# Substitutions in a minibinder against a glycine zipper protein

The target is a glycine zipper family protein from Bacteroidota, or possibly one domain of it.

Target sequence: MKTLKDALNYFESLKAKTTNQSEIRVCDQFIYILSALKAREFSHVEMQSIEAELERLNLESNPNNRKRGLKKALNQFEKYLKDTFSLTPKGYYIRMGISAGAAFGVVAGILMGGHFERSLGISFGVAFGMLAGMLVGRYMDAQAKTQGRVL

Starting sequence of the 65-residue minibinder: SKKLKKELKFNLKVLKLLYKILLAIIEDAHANGEIDEEERDRIDDSIEDVYEDIAEDYKELIDAN

Backbone model:
């Protein structure tokens, strides 16, 4: 990928070819983000930085697991935009909160699981972790929106 | 083992049930006007994505044993 337009065309083509729902969701998110960036006014230097980052994602590589490769690329690009421009897409913190909450929920569930209930501890930990992460994430998305940091 | 495989299958079943309960909670919030349709859909997609990833990992572990 060398330009925003090249990246948009890539994801629109990939979305049309795949039947994997997770891949479709990542493609839709990339298309949304790239379209929002195209609509903004960036300086020449800023646009070069964005397009250099798109190139670093190596989206056209042939990964063993396309879904995981696409999710990793999305996370990398979103982090770049947040760190460089203080910009996040709609629902960024809710999505991050649900994911992080699930991860901490697994750990908490293992630690709180007793006797033969370890598997139940993990399942409840994940569920409550996602709920807690969603609440924190929703608060952070609202703060980003009021501060004008949402794409 | 056989014991680990049985535990993983049970845990996946419980996780699926709790996932459905989470979706029902989000739908109730939408029906009560606490969130709009766009926010409901975004949250649903995020919850489903996490569930699918965890479920896939569980299925891989089950098949490996």
């Amino acid at each position: 990928m060398k330009t925003l337009k090249d990246a948009l065309n890539y994801f629109e083509s990939l979305k049309a070819k795949t039947t994997n729902q997770s891949e479709i969701r990542v493609c839709d998110q990339f298309i949304y983000i790239l379209s929002a960036l195209k609509a903004r006014e960036f300086s020449h230097v800023e646009m070069q930085s964005i397009e250099a980052e798109l190139e670093r994602l190596n989206l056209e590589s042939n990964p063993n697991n396309r879904k995981r490769g696409l999710k990793k690329a999305l996370n990398q690009f979103e982090k770049y935009l947040k760190d460089t421009f203080s910009l996040t897409p709609k629902g960024y913190y809710i999505r991050m909160g649900i994911s992080a909450g699930a991860a901490f929920g697994v750990v908490a569930g293992i630690l709180m699981g007793g006797h033969f209930e370890r598997s139940l501890g993990i399942s409840f930990g994940v569920a409550f972790g996602m709920l807690a992460g969603m609440l924190v994430g929703r608060y952070m998305d609202a703060q980003a929106k009021t501060q004008g940091r949402v794409l | 083992s056989k014991k680990l495989k049985k535990e993983l299958k049970f845990n996946l079943k419980v996780l699926k049930l709790l996932y459905k309960i989470l979706l029902a909670i989000i739908e109730d919030a939408h029906a009560n006007g606490e969130i709009d349709e766009e926010e409901r859909d975004r949250i649903d997609d995020s919850i489903e994505d996490v569930y699918e990833d965890i479920a896939e990992d569980y299925k891989e572990l089950i098949d490996a044993n």

The site is mostly helical, with a hydrophobic stretch that includes target I94, I98, V126, A127, M130 and M134, and basic residues at R25, K67, R68, K71, K90 and R138. The binder was modelled with two helices against it. All structures and effects on binding here came from computation, not from experiments.

Each mutant was made from the parent sequence, meaning the best design up to that point.

## L22V and D28E

Binder L22, in the first helix, rested on target A127 and M130, while binder D28 had no lasting contact. Together, L22V and D28E improved the predicted affinity, and both were kept.

The valine held on to target A127 and traded M130 for L131. A few contacts elsewhere disappeared, so the interface offered no clear explanation for the gain.

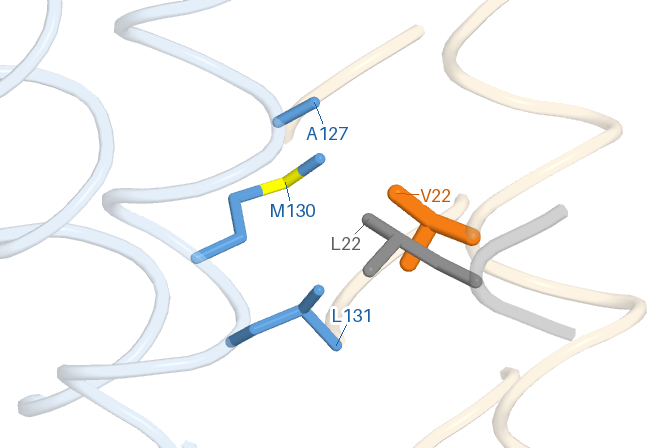
L22V near target A127, M130 and L131, with the old side chain in gray, the new one in orange and target residues in blue. In every panel, a dashed line is a polar contact in that particular model; the text goes by what most predictions agree on, which may be fewer bonds.

## V50M and D53E

In the binder's second helix, V50 nestled against target I98, S99 and M130, and D53 formed a salt bridge with target K71. The prediction for V50M with D53E was that binding was far down.

The mutant could not be placed reliably on the target. Both side chains grew longer, which may have crowded a close fit.

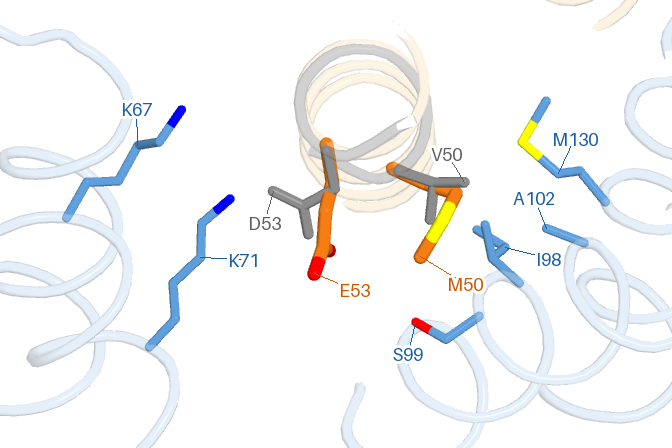
V50M and D53E with target K67, K71, I98, S99 and M130.

## D49N and I54V

Binder D49 paired with target R25 and K71, and binder I54 touched target V126. The D49N/I54V mutant's predicted affinity sank below that of the parent sequence.

Valine still reached target V126, but the neutral asparagine lost both salt bridges, making the missing charge the likelier cause.

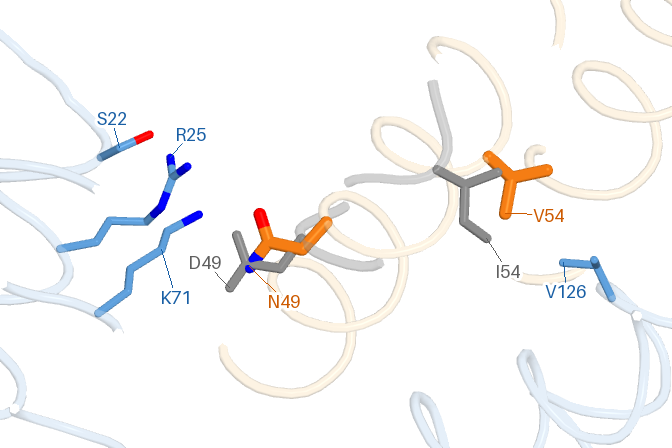
D49N and I54V with target R25, K71 and V126.

## E34R and E39P

Binder loop residue E34 grazed target R138, while E39, in the second helix, lay against that arginine and formed a salt bridge with it. Introducing E34R and E39P severely compromised the modelled affinity.

R34 made a backbone hydrogen bond to target R138, but P39 had no stable contact. The lost bridge, added positive charge and proline's tendency to disturb helices could all have contributed.

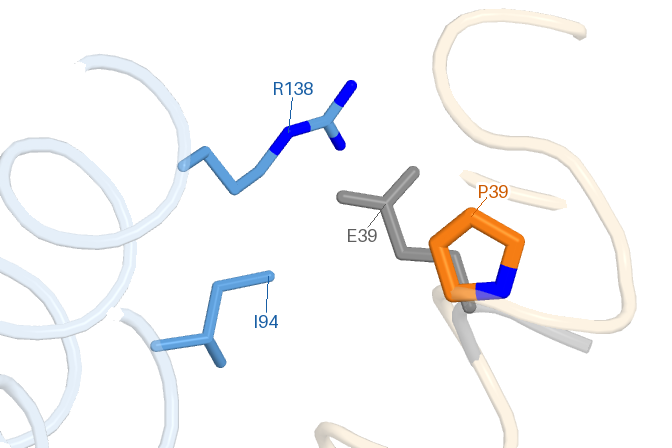
E39P with target I94 and R138.

## L15V and E48I

Binder L15 leaned on target V126 from the first helix, and E48 paired with target R25 from the second. For L15V with E48I, computed binding was sharply down.

Both replacements only brushed those partners, the binder shifted, and its L18 left target S123 and F124. Loosening an anchor on each helix probably unsettled the fit.

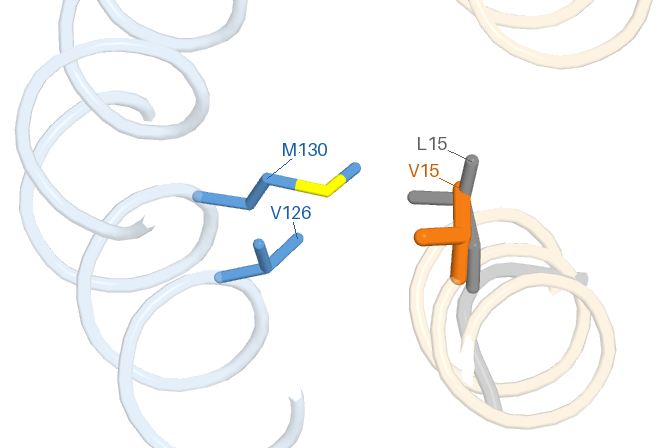
L15V near target V126 and M130, with the old binder laid onto the new pose.

## E39Q and D57G

Toward opposite ends of the binder's second helix, E39 and D57 formed salt bridges with target R138 and R68, respectively. The E39Q/D57G mutant's expected affinity fell far below the parent's.

No dependable binding arrangement emerged. Removing two acids probably reduced attraction to the basic site, and glycine may have loosened the helix.

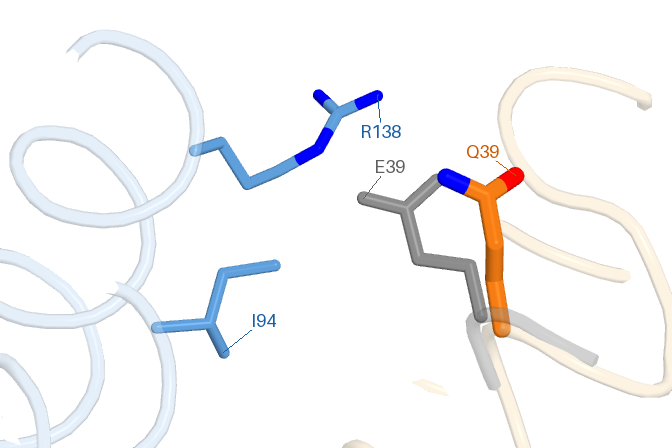
E39Q near target I94 and R138, with the mutant laid onto the parent's pose.

## I26L and V50F

Binder I26 lightly touched target L131 and M134, while V50 sat against target I98, S99 and M130. With I26L and V50F, predicted affinity was badly compromised.

The binder's position became uncertain. Like methionine earlier, phenylalanine may have been too large for position 50, although neither was tested alone.

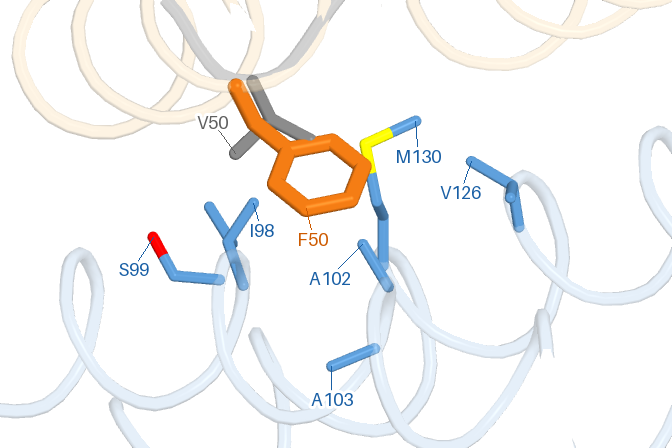
V50F near target I98, S99, A102 and M130, overlaid on the parent's pose.

## V22N and E39K

Binder V22 contacted target A127 and L131, and E39 paired with target R138. The prediction for V22N with E39K was a steep drop in binding.

There was no trustworthy pose to inspect. Plausibly, asparagine was too polar for its hydrophobic neighbours, and lysine repelled the target's arginine.

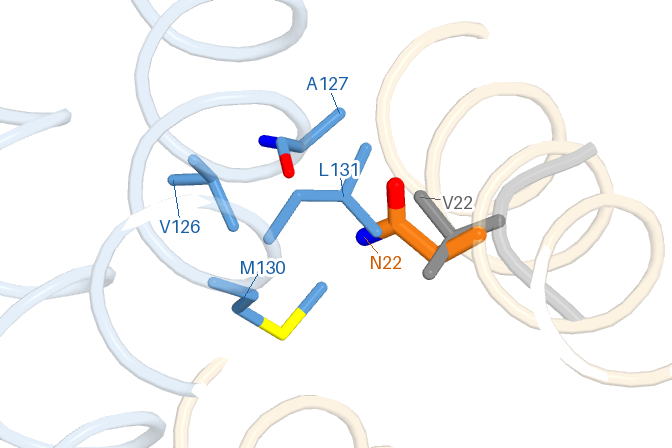
V22N near target A127, M130 and L131, overlaid on the parent's pose.

## S46Y and E52D

In the binder's second helix, S46 lay against target R95 and I98, while E52 made a hydrogen bond to target S22 and a salt bridge to R25. The S46Y/E52D mutant's modelled affinity sank far below the parent's.

It found no convincing placement. Tyrosine may not have fitted where serine did, and the shorter aspartate may have fallen short of its partners.

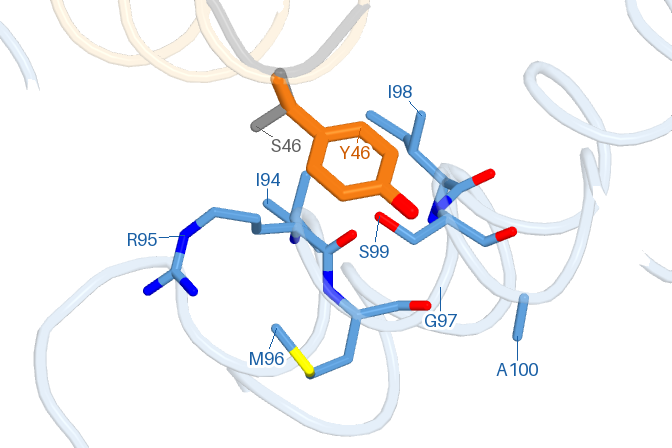
S46Y near target I94, R95 and I98, overlaid on the parent's pose.

## V22L and R42I

Binder V22 touched target A127 and L131, and R42, in the second helix, lay against target K90. Introducing V22L and R42I improved the predicted affinity, and this mutant became the parent sequence.

The restored leucine returned to target A127 and M130. I42 covered target K90, G91 and I94, and binder I43 also reached I94. Exchanging a positive charge beside a lysine for hydrophobic packing probably helped, though that substitution was not isolated.

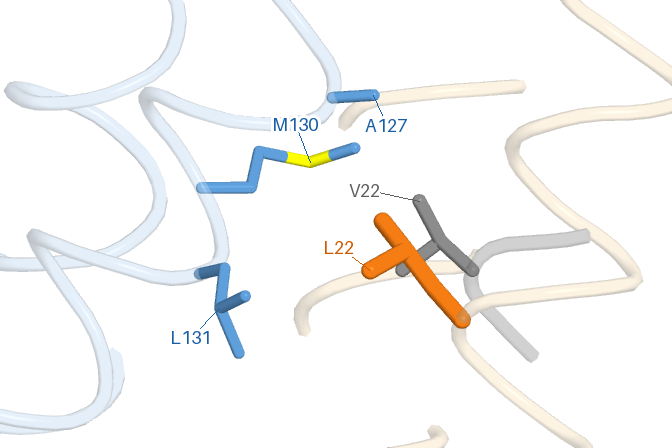
V22L with target A127, M130 and L131.

## E34Q and I43S

Binder E34 skimmed target R138, while I43 spanned target I94 and M134. For E34Q with I43S, computed binding was down.

Q34 made a backbone hydrogen bond to target R138, but S43 retained only target M134. A small polar side chain probably covered this hydrophobic patch less well.

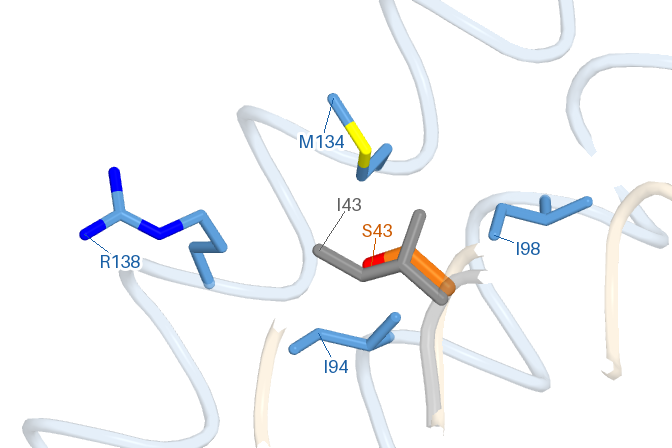
I43S with target I94, I98 and M134.

## L15F and D53L

Binder L15 rested on target S123 and V126, and D53 bridged target K67 and K71. The L15F/D53L mutant's expected affinity dropped below the parent's.

Phenylalanine kept both contacts, whereas L53 made no lasting ones, and binder E52 and E56 also lost salt bridges. Damage to this charged network seemed the likelier explanation.

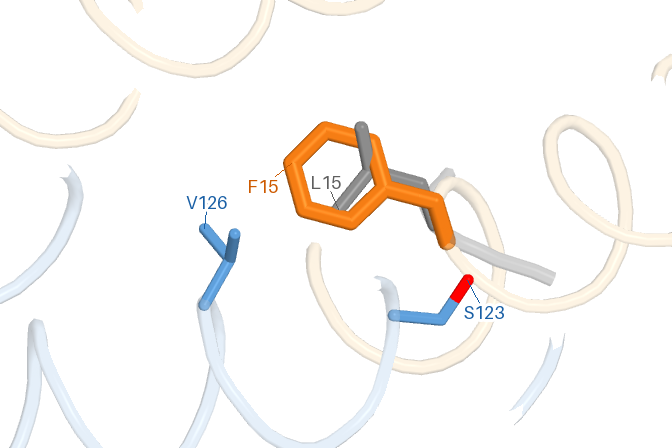
L15F with target S123 and V126.

## E39Y and V50I

Binder E39 touched target I94 and paired with R138, while V50 now contacted only target M130. With E39Y and V50I, predicted affinity was roughly conserved, and the parent sequence was retained.

Tyrosine lay across target K90, G91 and I94 and hydrogen-bonded to D141. Isoleucine reached target I98 and A102 as well as M130. These gains may have offset the lost salt bridge.

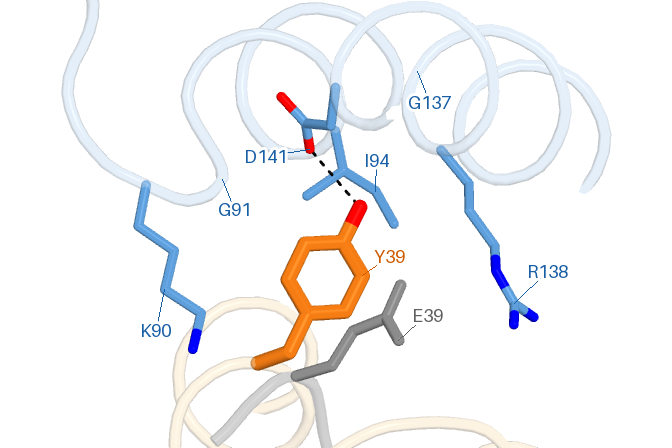
E39Y with target K90, G91, I94, R138 and D141.

## L18I and E39W

In the binder's first helix, L18 met target S123, F124 and A127, while E39 engaged target I94 and R138 from the second. For L18I with E39W, modelled binding was far down.

Isoleucine lost target F124, and binder N11, V14 and L15 each lost a contact. Tryptophan touched target K90, G91 and D141 without tyrosine's hydrogen bond. Either substitution could have been responsible.

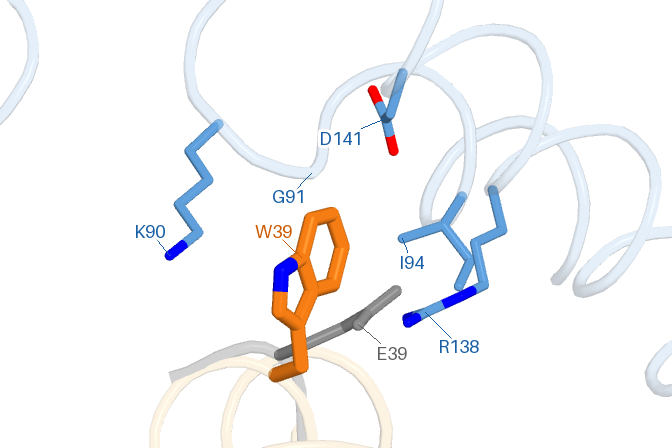
E39W with target K90, G91, R138 and D141.

## E38Y and V50N

Binder E38 formed a salt bridge with target K90, and V50 touched target M130. The E38Y/V50N mutant's predicted affinity fell below the parent's.

Tyrosine settled against target Y32 and K90, and asparagine hydrogen-bonded to target S99, but binder E39 lost its hold on target I94 and R138. The new contacts probably did not repay the disrupted bridges and the cost of burying a polar amide.

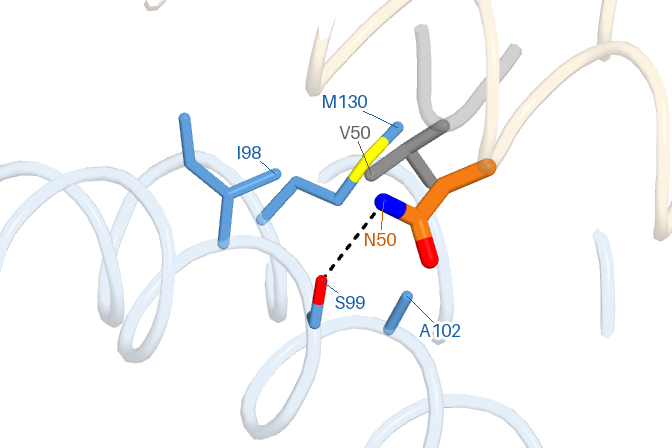
V50N with target I98, S99, A102 and M130.

## D44T and S46G

In the binder's second helix, D44 had no persistent target contact, and S46 sat against target R95 and I98. Introducing D44T and S46G improved the computed affinity, and both were carried forward.

Threonine also lacked a steady partner, and glycine only grazed target I98, so the contacts did not explain the gain. Relief of crowding at position 46 was one possibility, consistent with the tyrosine result.

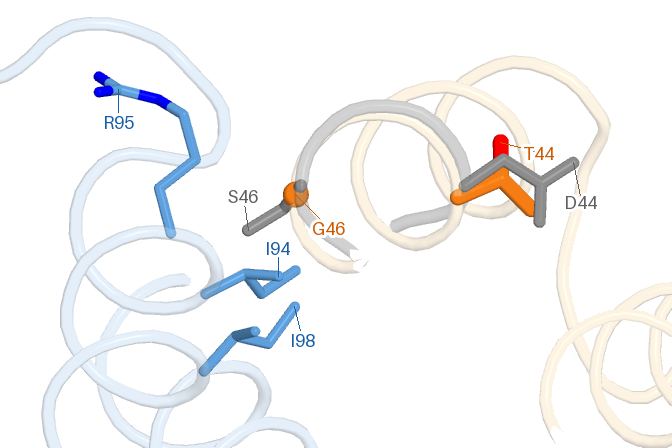
S46G and D44T with target I94, R95 and I98.

## I35E and E39D

Binder loop residue I35 brushed target R138, and E39 contacted target I94 and R138. The prediction for I35E with E39D was that binding was sharply down.

E35 picked up a salt bridge to target R138, but D39 held no stable contact. Charge alone was apparently insufficient, and glutamate's extra reach and packing at position 39 may have mattered.

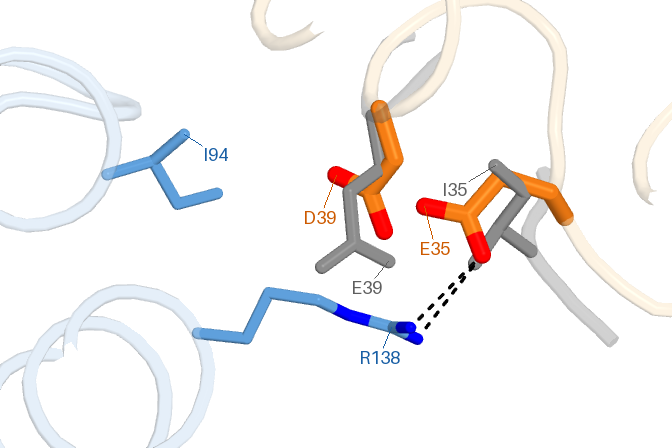
E39D and I35E with target I94 and R138.

## The final design and what the target wants

The best design was the D44T/S46G mutant, predicted to bind far better than the start. It carried D28E, R42I, D44T and S46G, with position 22 back at leucine.

Final sequence: SKKLKKELKFNLKVLKLLYKILLAIIEEAHANGEIDEEERDIITDGIEDVYEDIAEDYKELIDAN

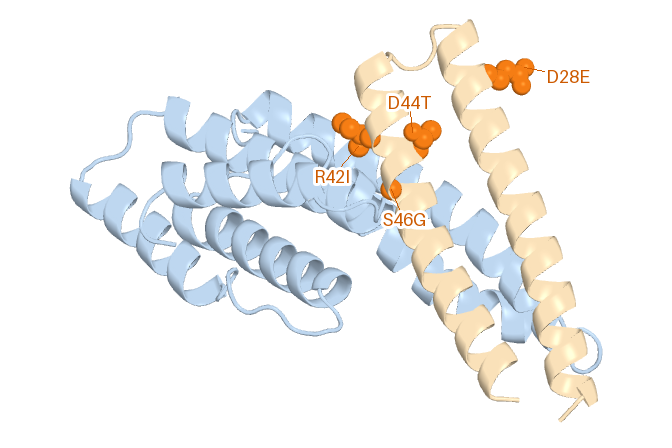
The final complex, with the target in pale blue, the binder in pale orange and side chains that differ from the start as orange spheres.

Because substitutions came in pairs, the preferences of single positions remained inferences. The predictions favored hydrophobic residues on the binder's first helix, with V14, L15, L18 and L22 following the target from L120 to M130. On the second, they favored I42, I43, I47, V50 and I54 over target I94, I98, V126, M130 and M134, along with a tiny residue at binder position 46.

Around this core, they favored acids: binder E38 for target K90, binder E39 for target R138, and binder E48, D49, E52, D53 and E56 for target R25, K67 and K71. Tyrosine, alongside V50I, was the only replacement at position 39 that held level. The predictions argued against bulky side chains at binder positions 46 and 50, polar ones at 22, 43 and 50, and neutralizing, shortening or reversing the acids that paired with the target's basic residues.